The target is a PPPDE domain-containing protein from Aspergillaceae.

Target sequence: MDTNASTLLAYDISVNVYGRGDAALGDGPSHMGIAIYELGSSTCEMYHIRNPKDTDFIYDPRPQPMEDPVLRGRCELAIFSSQQKELVTRAVSKFGGDASNIPEYGVGNCQNWVENVIMMLERGGFVGRGEGAFWHGMINKSADFMRDRCIASG

Starting binder sequence: SEDEKRIRESSEKIARDILEKFLKGTNGSAERTARLLKSLVAIIAPVLDEAEATGGAVVFTLNGVTLNLSDPVDLGILKATKANFERFIAELE

Co-folded model of the target and the binder:
């Protein structure tokens, strides 16, 4: 490609769910994150909060593989142009960089944060109507419960 | 013609591969799959418009397949792929 040709791509955004998350079997909640990736890619940019030292959550975006041994599934939410992906990435980064959006340890968890990102994206028209309410209903449900409703096996 | 065969076969493979991915990625939800396909069609339409306006000075990569729209076969493939998505949307709805 040269300076007179534009290069355009299509991007995907999904909710990724890690771990069984079955409280009846003694698990803590599944980890949940927002993955943004070029359609067909084996890697993604993961947007999530983490609690790596049993302290308050931190916003910790990172590149990572789409496949993972503990991935229980993902639900694809939308397809974006390159321009839309830039807008979404900026919006998510601003949201995650704002400490007031990070739940207090012991009050909420990564799934609450993900649902709030989805609500923000829904208000911006980047994901379908009702996605925020749907993901609110998934908070602290097992991965198997979510699989019956939206996420595909990983 | 040979070009028409290449266009049909390639566009059908690209479109079916993507449909399968979306069905898997939405756990078989026709509603979500149709929404994803509609978004993809909405992305492709202006890519085709830009290719027409620039004499094909557009490269578009879709699901790991790179199409150089100055090549009339690649342009035909993208057009036919979009048409296949439109057909899938109609079937899902």
């Amino acid at each position: 490609m040269d300076t007179n040709a534009s290069t355009l791509l299509a991007y995907d955004i999904s909710v990724n769910v890690y771990g069984r998350g079955d409280a009846a079997l003694g698990d803590g909640p599944s980890h949940m994150g927002i993955a943004i990736y070029e359609l067909g890619s084996s890697t993604c940019e993961m947007y999530h909060i983490r609690n790596p030292k049993d302290t308050d959550f931190i916003y910790d975006p990172r590149p990572q593989p789409m496949e993972d041994p503990v991935l229980r599934g993902r639900c694809e939410l939308a397809i974006f142009s390159s321009q839309q992906k830039e807008l979404v990435t900026r919006a998510v980064s601003k949201f995650g960089g704002d400490a007031s959006n990070i739940p207090e340890y012991g009050v909420g968890n990564c799934q609450n944060w993900v649902e709030n990102v989805i609500m923000m994206l829904e208000r911006g028209g980047f994901v379908g109507r009702g996605e925020g309410a749907f993901w609110h209903g998934m908070i602290n449900k097992s991965a198997d419960f979510m699989r019956d409703r939206c996420i595909a096996s990983g | 013609s040979e070009d028409e065969k290449r266009i049909r076969e390639s566009s059908e493979k690209i479109a079916r591969d993507i449909l399968e991915k979306f069905l898997k990625g939405t756990n078989g939800s026709a509603e979500r799959t149709a929404r994803l396909l509609k978004s993809l069609v909405a992305i492709i339409a202006p890519v085709l418009d830009e290719a027409e306006a620039t004499g094909g000075a557009v490269v578009f990569t879709l699901n790991g397949v790179t199409l150089n729209l100055s090549d009339p076969v690649d342009l035909g493939i993208l057009k036919a792929t979009k048409a296949n998505f439109e057909r899938f949307i109609a079937e899902l709805e």

All structures and binding outcomes here are predictions from computed models, not measurements.

## Trial 1: G25R

Binder G25, in helix 1, forms a backbone-to-backbone hydrogen bond with target E76. With G25R, the modelled interaction gets much weaker, and the starting design stays. The arginine makes salt bridges to target D12 and E76 and a hydrogen bond to Y37, but it sits near the positive R74, and the backbone bond is gone. The new pairings probably cannot repay the loss of glycine's close approach.

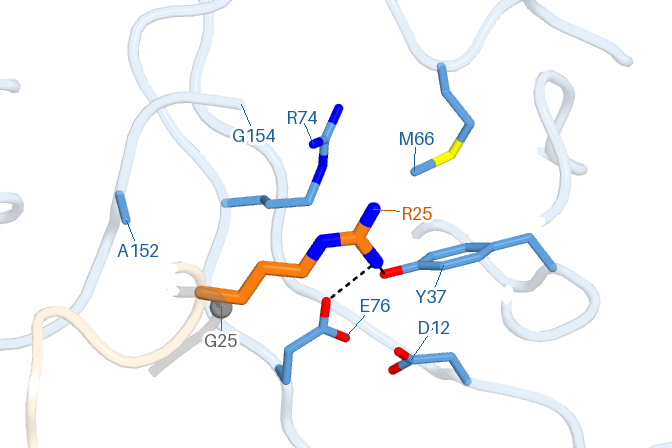
G25R near target D12, Y37, R74 and E76, with the old side chain gray, the new one orange and target residues blue. Dashes in these pictures mark polar contacts in a single prediction; the description keeps to bonds found in a majority of the models.

## Trial 2: T61L

On the binder's strand, T61 bonds backbone to backbone with target L8 and touches L9. T61L leaves predicted binding about the same and is not kept. Leucine preserves both contacts, as suits a pairing made through the main chain.

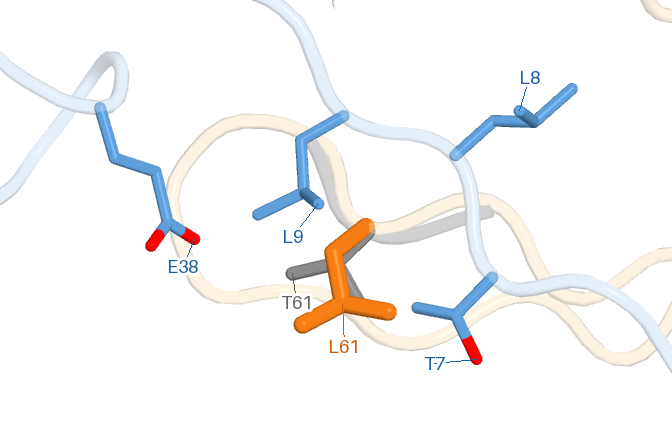
T61L beside target T7, L8, L9 and E38.

## Trial 3: A57D

Binder loop residue A57 shares a backbone hydrogen bond with target S6. A57D makes little difference to the modelled interaction, so alanine stays. Aspartate retains the bond and touches target A5, suggesting that this position tolerates a charge without profiting from it.

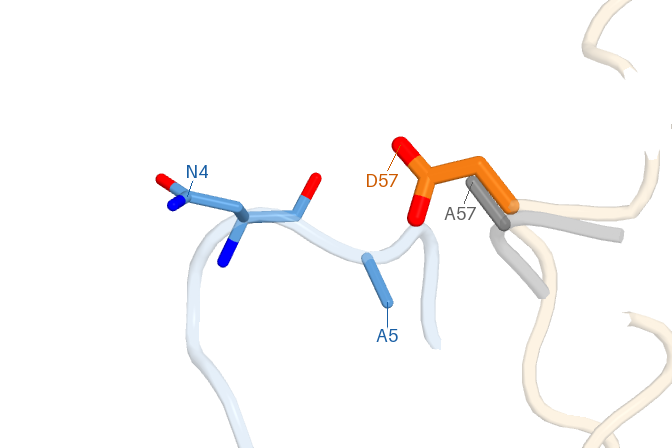
A57D beside target N4 and A5.

## Trial 4: F60Y + N63R

Binder strand residue F60 rests against target L8 and L9, while loop residue N63 only grazes target L39 and G40. The double mutant is predicted to bind far worse and is dropped. Y60 touches only L8, R63 remains peripheral, and binder E50 and A57 lose their hydrogen bonds to target S6. The added hydroxyl may disturb the strand pairing, but neither mutation is tested alone.

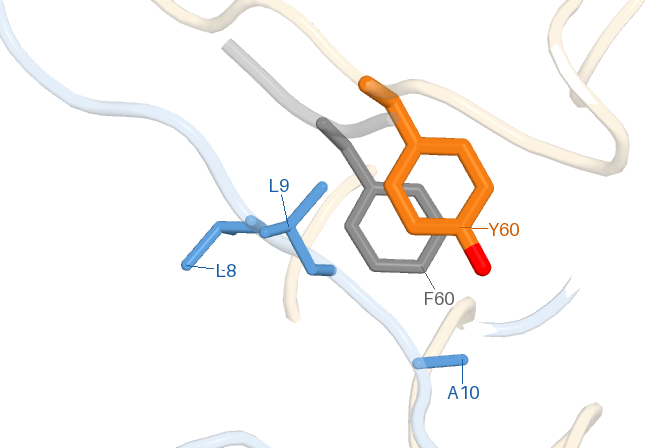
F60Y beside target L8, L9 and A10.

## Trial 5: I18V

I18, in binder helix 1, leans on target L39. After I18V, predicted binding is essentially unchanged, and the mutation is set aside. The shorter valine makes no lasting target contact, so the original one probably contributes little.

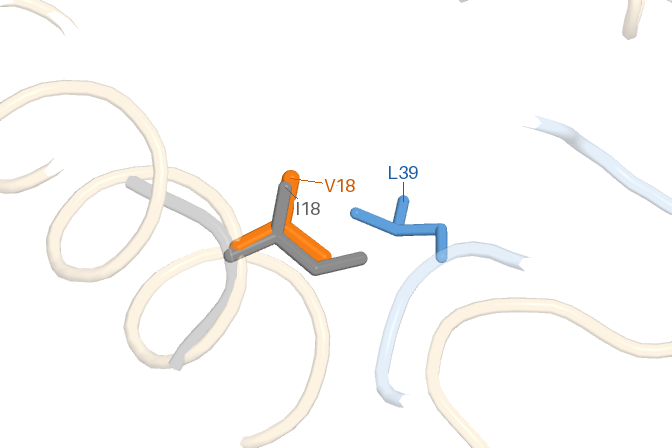
I18V near target L39.

## Trial 6: R32K

From binder helix 2, R32 touches target C75 and forms a salt bridge with E131. R32K gives a similar modelled interaction and is not adopted. Lysine only brushes E131, while binder N27 gains a hydrogen bond to the backbone of target D148. Either the bridge is dispensable or the new bond offsets its loss.

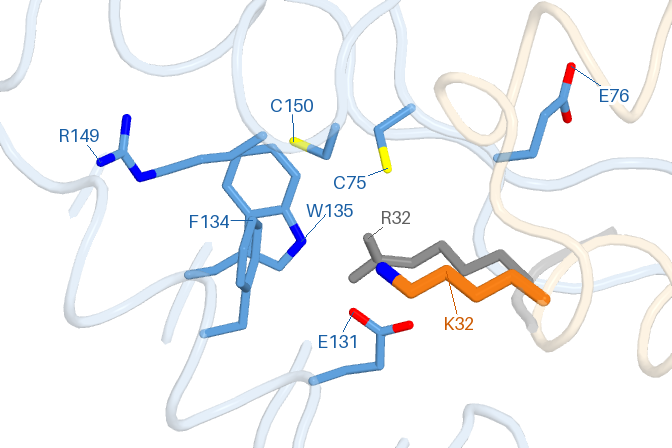
R32K near target C75, E76, E131 and C150.

## Trial 7: K24R

K24, in binder helix 1, hardly reaches target A152 and S153. Predicted binding holds level with K24R, and lysine stays. Arginine finds no stable partner, as might be expected of a like-charged swap at the interface's edge.

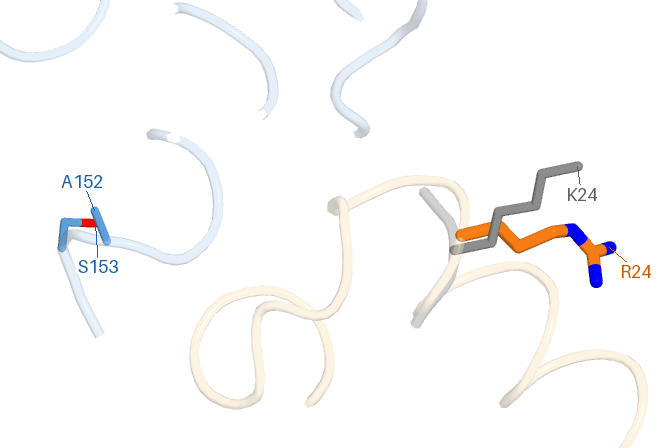
K24R near target A152 and S153.

## Trial 8: S39G + E50K

Both mutations lie in binder helix 2, where S39 touches target I79 and E50 hydrogen-bonds to target S6. The modelled interaction gets stronger, making this the best design so far. G39 and K50 make only faint contacts, but binder L36 now reaches target L77, and binder L40 meets target L39 and I79. Removing the serine side chain may let these leucines settle onto the hydrophobic surface, although the credit cannot be divided between the mutations.

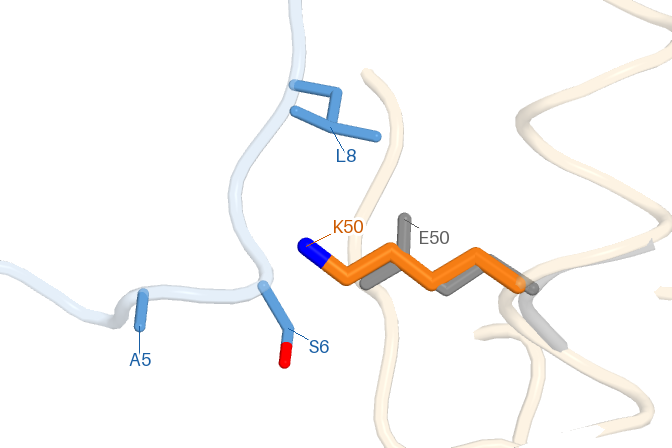
E50K near target A5, S6 and L8.

## Trial 9: G25L + L40V

Binder G25 makes the backbone bond to target E76, and L40, in helix 2, lies against target L39 and I79. Together, G25L + L40V make predicted binding much worse, and both are discarded. The model yields no reliable bound arrangement, so contacts cannot explain the result. Crowding at position 25 would fit trial 1, but shortening L40 could also matter.

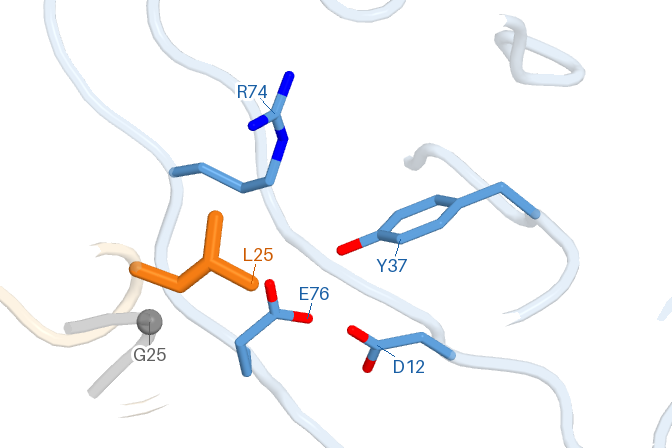
G25L with target D12, Y37, R74 and E76.

## Trial 10: G25S

G25S puts a small polar side chain where the binder's backbone bonds to target E76. This variant is predicted to bind worse, so glycine remains. Serine touches and hydrogen-bonds to E76, but the backbone-to-backbone bond disappears. Even a small side chain seems to disrupt that geometry.

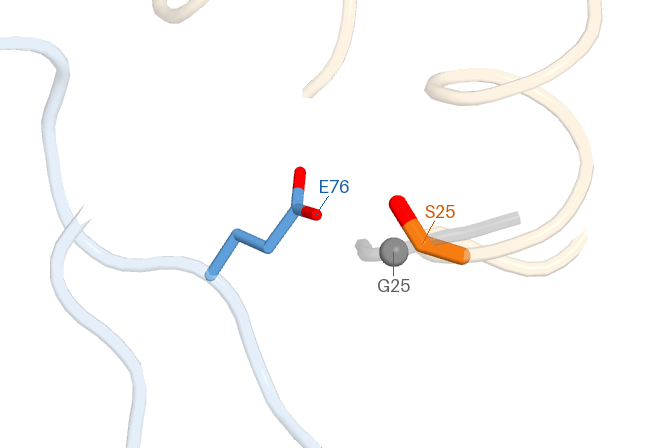
G25S beside target E76.

## Trial 11: N27F

Binder loop residue N27 hydrogen-bonds to the backbone of target R147 and touches C150, I151 and A152. N27F strengthens the modelled interaction and joins the best design so far. The ring nestles among target G73, R74, C75, R147 and C150, and binder S29 gains a hydrogen bond to the C150 backbone. Filling this space between the target's strand and helix probably outweighs losing both asparagine's bond and binder L40's contact with target I79.

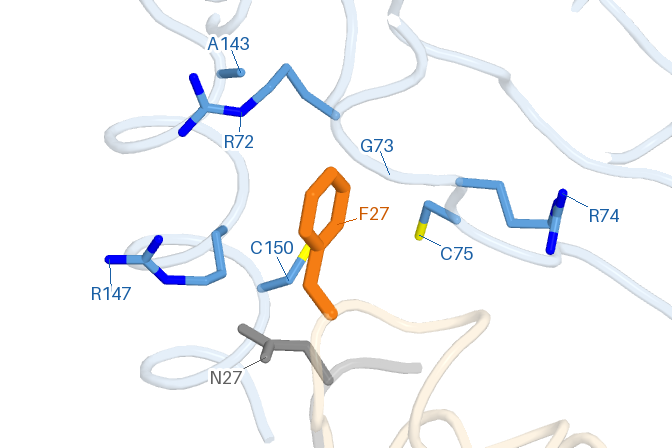
N27F among target G73, R74, C75, R147 and C150.

## Trial 12: I43L

I43, in binder helix 2, contacts target I79, F80 and S81. With I43L the design is predicted to bind better, and the mutation is carried forward. Leucine touches target A10 and S81, while binder L40 regains target I79. Branching farther from the backbone may let this equally large side chain fit better alongside its neighbour.

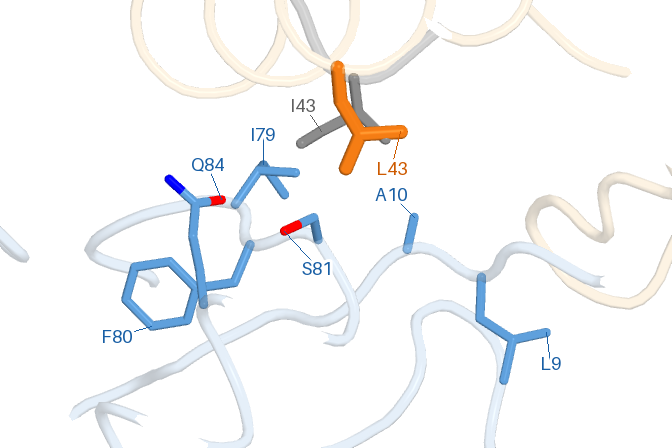
I43L near target A10, I79, F80 and S81.

## Trial 13: S29L

Binder loop residue S29 touches target C150 and hydrogen-bonds to its backbone. S29L weakens the modelled interaction sharply and is rejected. Leucine contacts target C150 and I151 but loses the bond. A small polar group apparently suits this exposed backbone better than hydrophobic bulk.

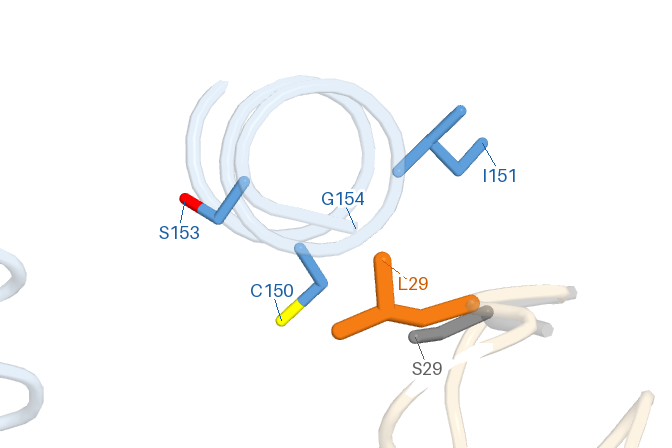
S29L beside target C150, I151, S153 and G154.

## Trial 14: A57D

A57D returns in the updated binder, where A57 still bonds to the backbone of target S6. Predicted binding again shows no real change, and alanine stays. This time aspartate has no persistent contact, while binder V59 gains target T7 and binder I18 gains target L39. These contacts may compensate, or this end of the pairing may matter little.

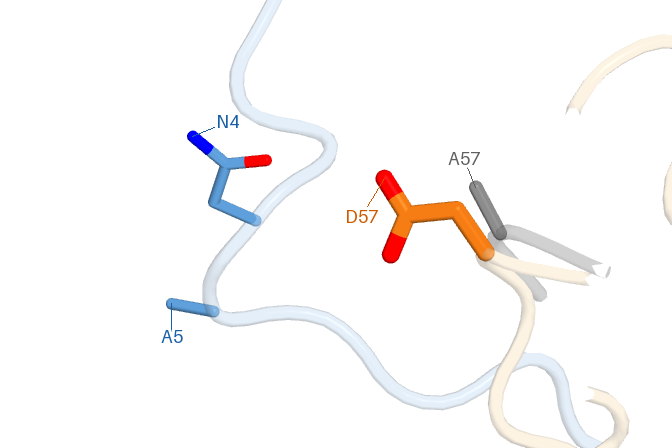
A57D near target N4 and A5.

## Trial 15: G25S

G25S is tried with F27 and L43 in place, binder G25 still making its backbone bond to target E76. The modelled interaction gets weaker, and serine is again left out. It hydrogen-bonds to target E76 and the R74 backbone, but the original bond vanishes, and binder F22 loses target I79. Shifts in neighbouring contacts suggest that the side chain displaces this part of the binder.

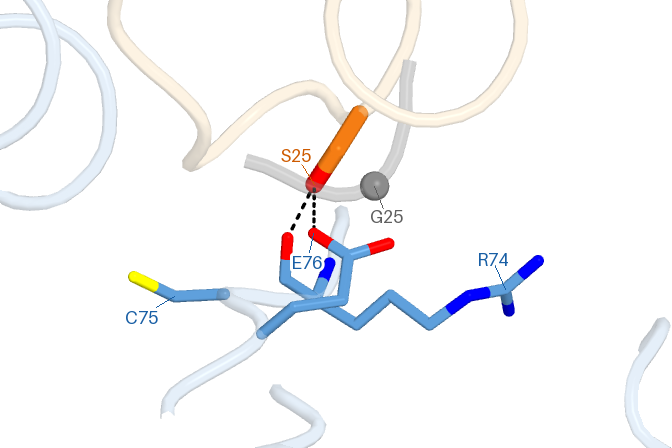
G25S beside target R74, C75 and E76.

## Trial 16: L36T + F60W

L36, in binder helix 2, covers target E76, A78 and I79, while strand residue F60 meets target L8 and L9. The pair is predicted to bind much worse and is not kept. T36 touches only I79, W60 touches only L8, and binder G25 loses its backbone bond to E76. Threonine may be too small and polar, or tryptophan too large; their effects cannot be separated.

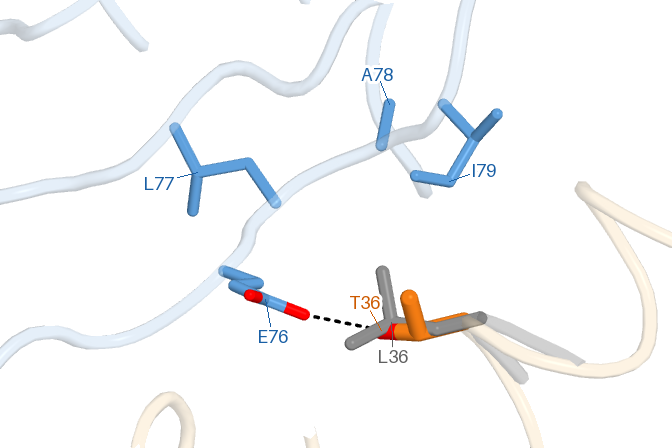
L36T beside target E76, L77, A78 and I79.

## Trial 17: K21G

K21, in binder helix 1, has only slight contact with target E76. K21G leaves the modelled interaction much as it was, so lysine is retained. Glycine skims target R74 and E76, and binder E31 and N63 gain hydrogen bonds to the backbones of target G154 and G40, respectively. The lysine side chain appears to contribute little.

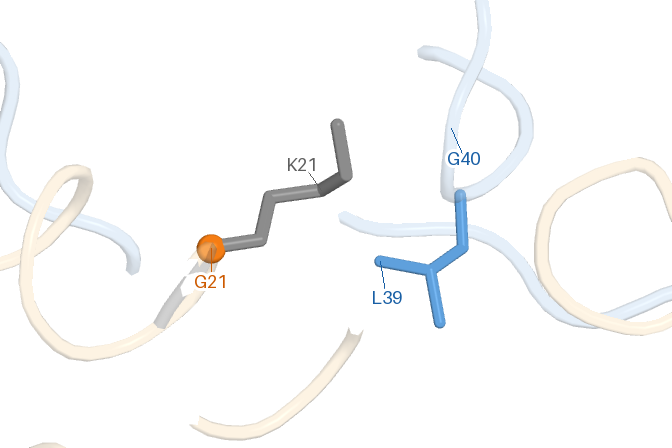
K21G with target L39 and G40.

## The final design

The best design overall carries N27F + S39G + I43L + E50K. It is predicted to bind far better than the start, with a confidently modelled interface.

Final binder sequence: SEDEKRIRESSEKIARDILEKFLKGTFGSAERTARLLKGLVALIAPVLDKAEATGGAVVFTLNGVTLNLSDPVDLGILKATKANFERFIAELE

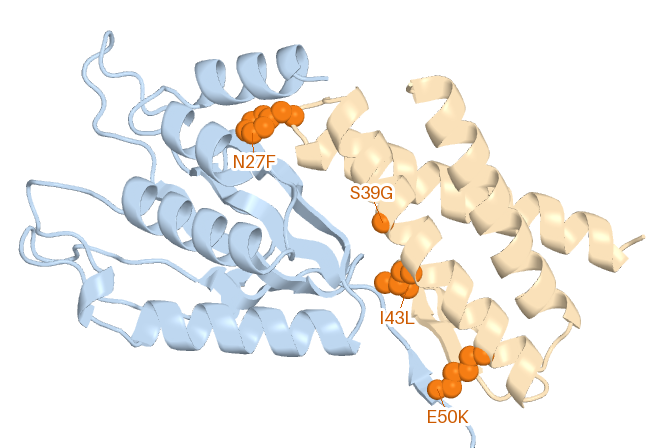
The final complex, with the target pale blue, the binder pale orange and side chains that differ from the start as orange spheres.

## What this target wants

The predictions favor a binder that meets the target's backbone closely. Glycine at binder position 25 permits the main-chain bond to target E76, and every replacement tried fares worse. Binder V59 and T61 pair with the target strand around S6 and L8, with F60 against L8 and L9. Serine at 29 supplies a hydrogen bond to the target C150 backbone.

Hydrophobic side chains of the appropriate shape complete the interface. The models favor phenylalanine at binder position 27, between the target's G73–C75 stretch and R147 and C150, and leucine at 43, near target A10 and S81. Binder F22, L36 and L40 cover the patch around target L39 and I79. G39 and K50 are supported only as a pair. Binder R32 and R35 form salt bridges with target E131, though lysine at 32 does about as well, and the swaps tried at 18, 21, 24, 57 and 61 matter little.

The predictions argue against any side chain at binder position 25 and against hydrophobic bulk at 29. Larger rings at 60 and smaller residues at 36 or 40 also warrant caution, although each was tried only alongside another mutation.